Engineer: What surface does the binder cover on this bacterial DUF1415 domain-containing protein?

The target: MDASEAEAIDATRQWVETHIIADNLCPFAAREMARNSIQYAVVPGAGLERCLQALGDELLNLDANRDAETTLVIFKDGFRDFDTYLELLDYAEALLEMQGYEGIYQLASFHPEYVFEDTEEDDAANYTNRSPYPMLHLLRESSVEAAINAYAGDVEEVPGRNEELMRERGVELLVSRLKACAHAARQADKQG

The starting minibinder, 64 residues long: EKMSEEEIQQLIYKVDFKFQILILLLQKLMDSEDNGEDDEELEEEFDSIMEEVYELLREARRQQ

Analyst: A mostly helical patch, where target L52, Y91, L95 and M98 offer a hydrophobic surface beside polar E49, Q53 and D57. The binder's first helix makes most of the contacts, and its second reaches target E49. All structures and outcomes here are computed, not measured.

Engineer: If we make F17L in the binder's first helix, do we lose predicted affinity?

Analyst: No, we gain it. Phenylalanine lies against target L52, Q53 and L95, while leucine keeps L95 and meets G56. Binder Q20 gains hydrogen bonds to target Q99 and the M98 backbone, and binder K18 trades its salt bridge with target E49 for a hydrogen bond to Q53. The smaller side chain may let the helix settle better. F17L enters the baseline.

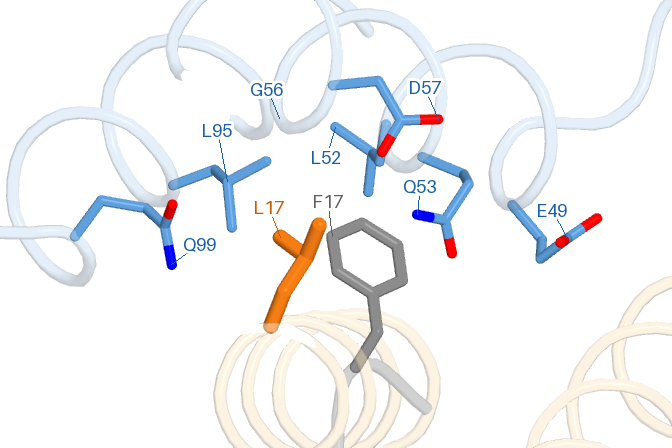
F17L near target Q53, G56 and L95, with the old side chain gray, the new one orange and target residues blue. Each close-up shows one of several predicted models, with close polar atoms joined by dashes; the text goes by what most predictions agree on, which may be fewer bonds.

Engineer: Is Y13F, a turn earlier, predicted to improve on the baseline?

Analyst: No, it is a step backward. Tyrosine touches target L60 and Q99 and hydrogen-bonds to Q99. Phenylalanine, lacking the hydroxyl, keeps only L60, which suggests that the polar tip helps position the ring. Y13 stays.

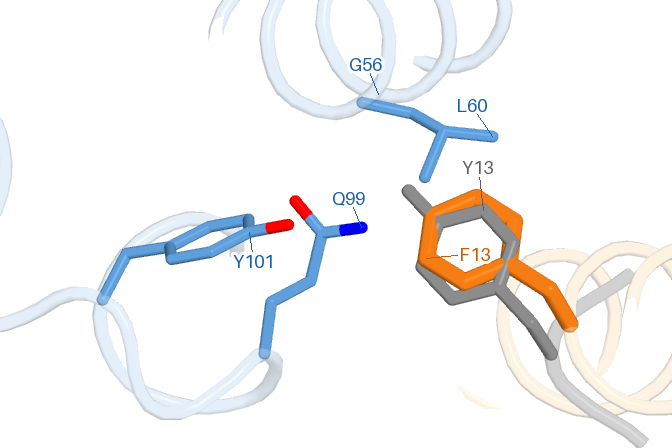
Y13F beside target L60, Q99 and Y101.

Engineer: What does Y54E, in the second helix, do to predicted affinity?

Analyst: It lowers it, so Y54 stays. Neither residue contacts the target steadily, and the contacts leave this result unexplained.

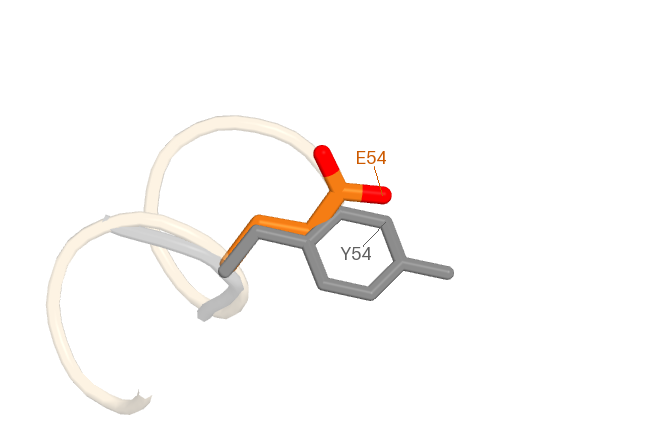
Y54E, with no target residue close enough to draw.

Engineer: True or false: with L25F in the first helix, the binder is expected to bind less well than the baseline.

Analyst: True. Leucine rests on target L48 and E49, and phenylalanine adds L52 and Y91. But binder L24, K28 and E45 lose touch with target L52, L48 and G47, respectively. The ring may gain its contacts by displacing its neighbours, so we keep L25.

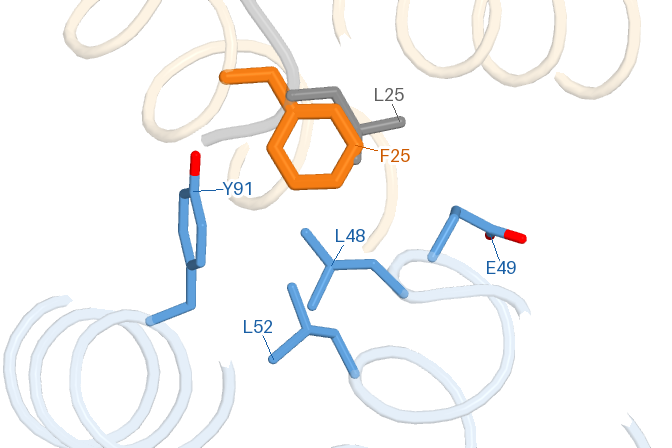
L25F among target L48, E49, L52 and Y91.

Engineer: Does K28H, farther along that helix, cost modelled affinity?

Analyst: Yes, it falls. Lysine lies along target L48 and Y91 and forms a salt bridge with E87. Histidine touches and hydrogen-bonds to Y91 but loses the other two, probably because it is shorter and mostly uncharged. K28 stays.

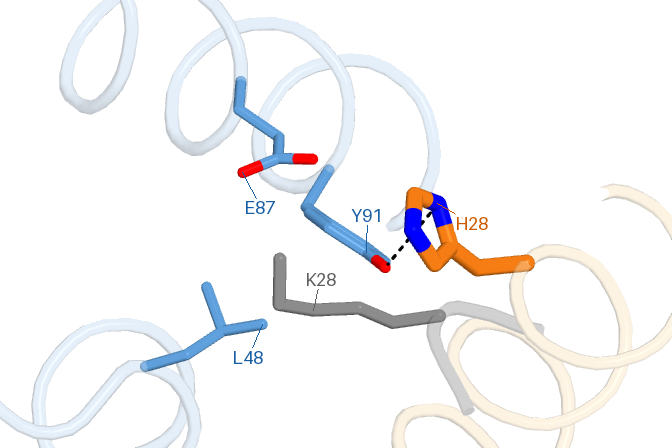
K28H with target L48, E87 and Y91.

Engineer: Is E52M, in the second helix, a predicted improvement?

Analyst: No, a setback. Binder E52 sits near the like charge of target E49, which methionine only grazes. Removing that repulsion might seem helpful, but methionine offers little in return, and binder Q20 loses its hydrogen bond to target Q99. We keep E52.

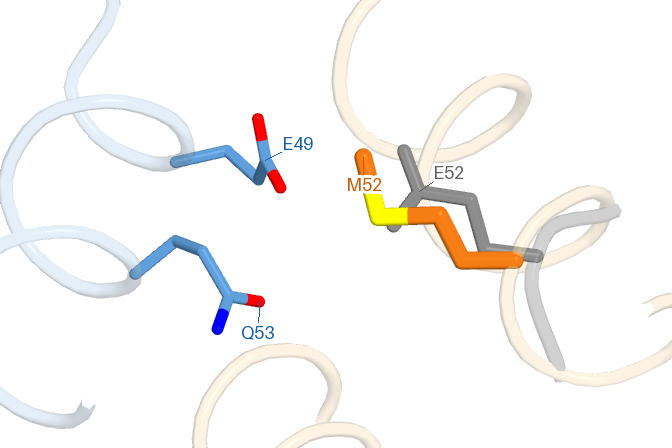
E52M near target E49 and Q53.

Engineer: How does L17R affect computed affinity?

Analyst: It lowers it. Arginine hydrogen-bonds to target Q53 and forms a salt bridge with D57, but gives up leucine's contact with L95. Binder Q20 also loses its bond to the target M98 backbone. A compact hydrophobic residue seems to suit this spot better than a ring or a long charged chain. L17 stays.

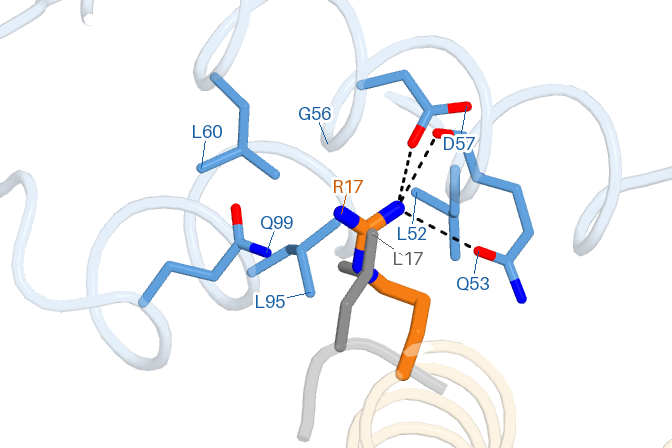
L17R among target Q53, G56, D57 and L95.

Engineer: True or false: E45H, in the second helix, weakens predicted binding.

Analyst: True, and greatly. Glutamate lies against target G47 and E49 and hydrogen-bonds to the backbone of L48 and E49. With histidine, the binder cannot be placed reliably, so its new contacts are unknown. A rigid ring may fit poorly against that backbone. The edit is dropped.

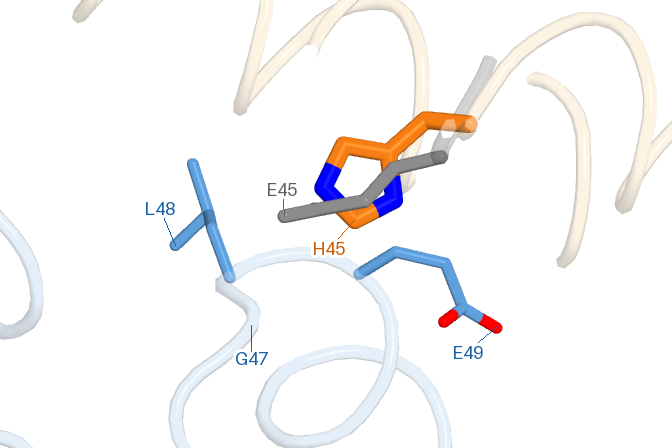
E45H laid onto the earlier design's pose, beside target G47, L48 and E49.

Engineer: If we make Q20F in the first helix, do we lose predicted affinity?

Analyst: Yes, a great deal. Glutamine nestles against target M98 and Q99, hydrogen-bonding to the former's backbone and to the latter. Phenylalanine leaves no dependable binding arrangement. Its side chain cannot make those bonds and may be too bulky, so it is discarded.

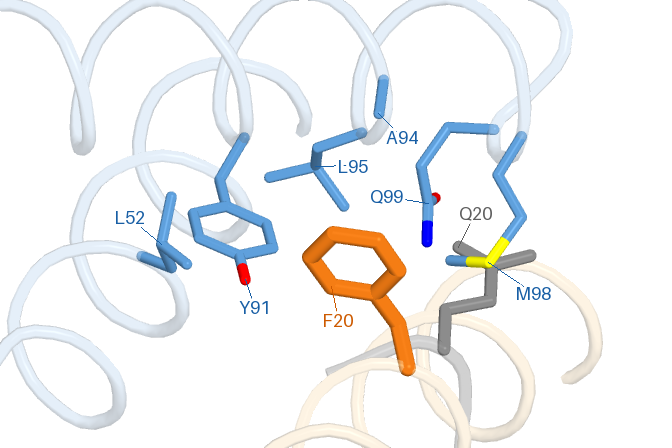
Q20F near target L95, M98 and Q99.

Engineer: Is Q20N predicted to improve on the baseline?

Analyst: Yes, it is an improvement. Asparagine gives up the backbone bond but still touches target M98 and hydrogen-bonds to Q99. Binder Y13 now meets target G56 and Y101, and binder L17 reaches Q99. The shorter amide may let the helix sit closer. Q20N joins F17L in the baseline.

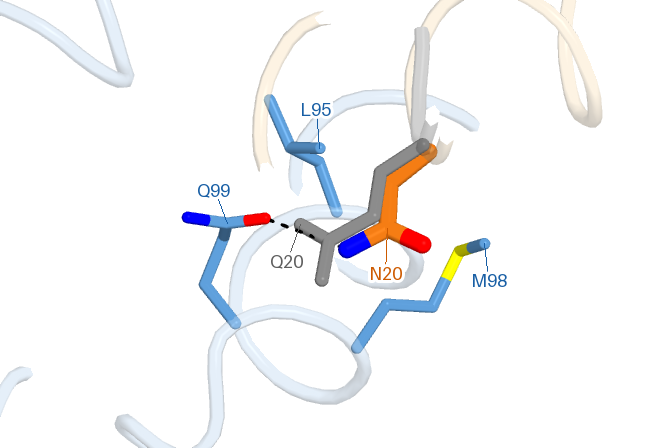
Q20N beside target L95, M98 and Q99.

Engineer: What does L24A, a turn along, do to expected affinity?

Analyst: It lowers it sharply. Leucine spans target L52, Y91, L95 and M98, whereas alanine reaches only Y91. Binder I23 and K28 also lose target M98 and L48, respectively. Alanine probably leaves a hollow in the hydrophobic centre of the interface. L24 stays.

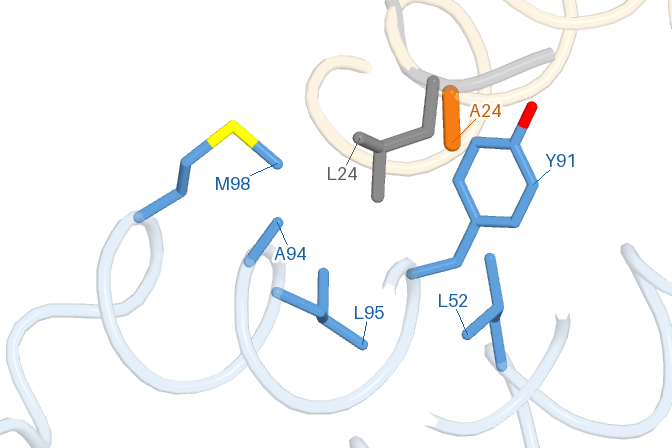
L24A among target L52, Y91, L95 and M98.

Engineer: True or false: with K28I, modelled binding is weaker than the baseline's.

Analyst: True. Isoleucine keeps target Y91 but loses L48 and the E87 salt bridge, and binder L25 also comes off L48. As with histidine, the likely problem is losing lysine's reach and charge. We keep K28.

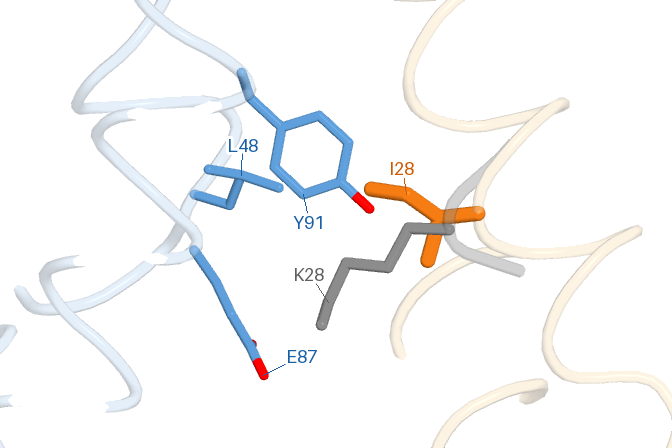
K28I with target L48, E87 and Y91.

Engineer: Does I21V, in the first helix, cost predicted affinity?

Analyst: No, it is about the same. Both residues touch target E49, L52, Q53 and L95, so isoleucine's extra carbon appears dispensable. With no clear gain, I21 stays.

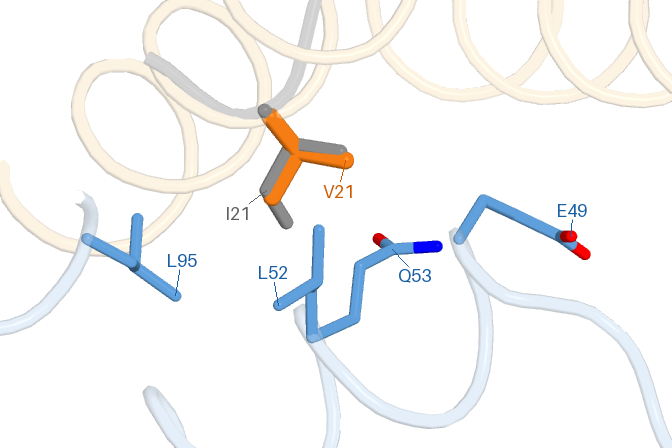
I21V among target E49, L52, Q53 and L95.

Engineer: Is E45Q predicted to do better than the baseline?

Analyst: Yes, it does better. Glutamine loses target G47 but still rests on E49 and hydrogen-bonds to its backbone. Binder E52 moves from the like charge of target E49 into a salt bridge with R50, though binder K28 loses target L48. Unlike histidine, glutamine preserves glutamate's shape, and it plausibly eases repulsion by shedding the charge. E45Q enters the baseline.

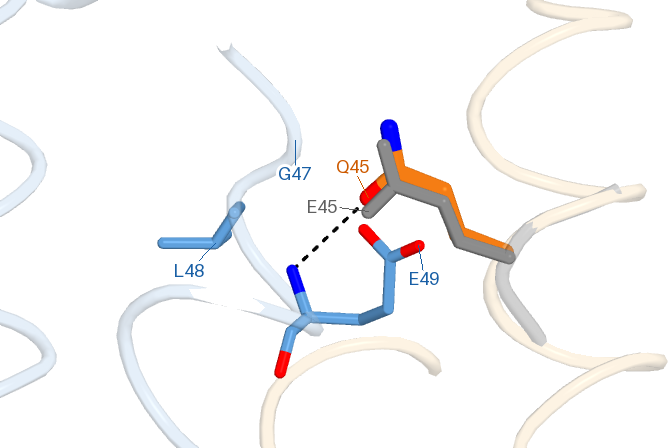
E45Q beside target G47, L48 and E49.

Engineer: What does Q10V, early in the first helix, do to computed affinity?

Analyst: Nothing meaningful. Glutamine has no lasting target contact, and valine only brushes target L60, probably too lightly to matter. Q10 stays.

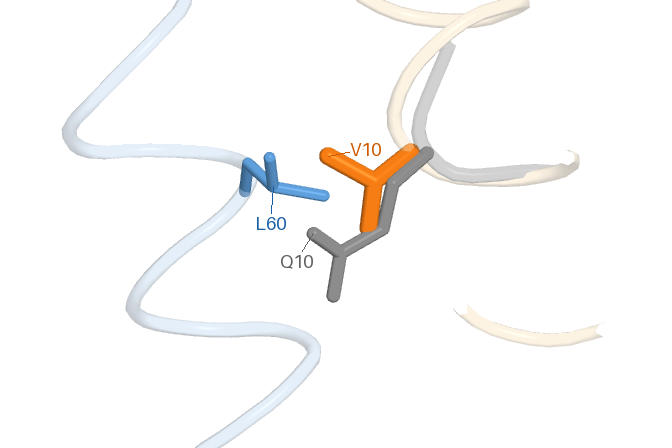
Q10V near target L60.

Engineer: True or false: on this baseline, Y13F is expected to weaken binding.

Analyst: True, this time by a large margin. Tyrosine now touches target G56, L60 and Y101 and hydrogen-bonds to the G56 backbone. Phenylalanine keeps only L60 and Y101, and binder E52 loses its salt bridge with target R50. The hydroxyl has different partners in the two rounds, yet seems to anchor the ring in both. Y13 stays.

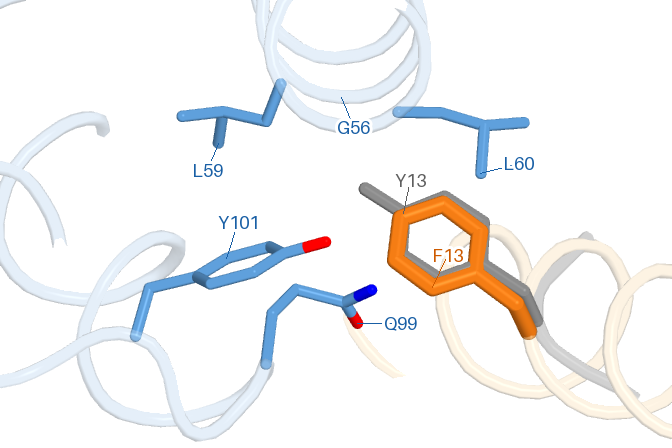
Y13F among target G56, L60 and Y101.

Engineer: Which design comes out best overall?

Analyst: The one carrying F17L, Q20N and E45Q. It is predicted to bind far better than the start, with a confidently modelled interface.

Its sequence: EKMSEEEIQQLIYKVDLKFNILILLLQKLMDSEDNGEDDEELEEQFDSIMEEVYELLREARRQQ

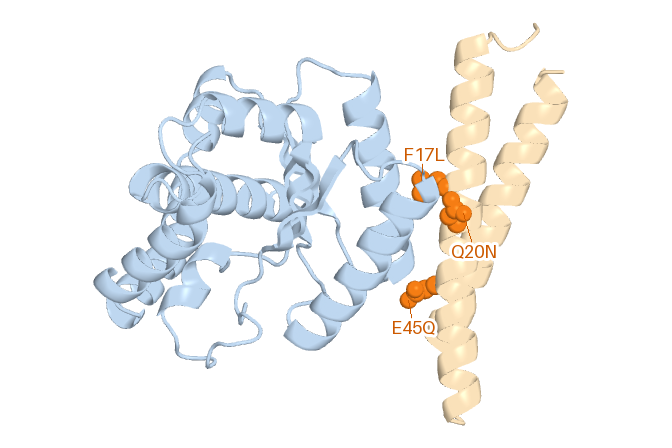
The whole final complex, with the target pale blue, the binder pale orange and the side chains that differ from the start as orange spheres.

Engineer: What does this target want from a binder?

Analyst: The predictions favor well-fitted hydrophobic side chains along the first helix. Binder L24 covers target Y91, L95 and M98, supported by binder L17, L25 and isoleucine or valine at 21.

Around them, the predictions favor specific polar partners: binder Y13 for the target G56 backbone, a short amide at 20 for target Q99, and lysine at 28 for target E87. In the second helix, neutral Q45 suits the target E49 backbone, while binder E52 pairs with target R50.

They disfavor rings at binder positions 17, 20, 25, 28 and 45, arginine at 17, isoleucine at 28, methionine at 52, shrinking L24 to alanine and removing Y13's hydroxyl. Even Y54E, away from the target, is predicted to weaken binding. Extra contacts at one position do not guarantee a gain, so check what each edit does to its neighbours.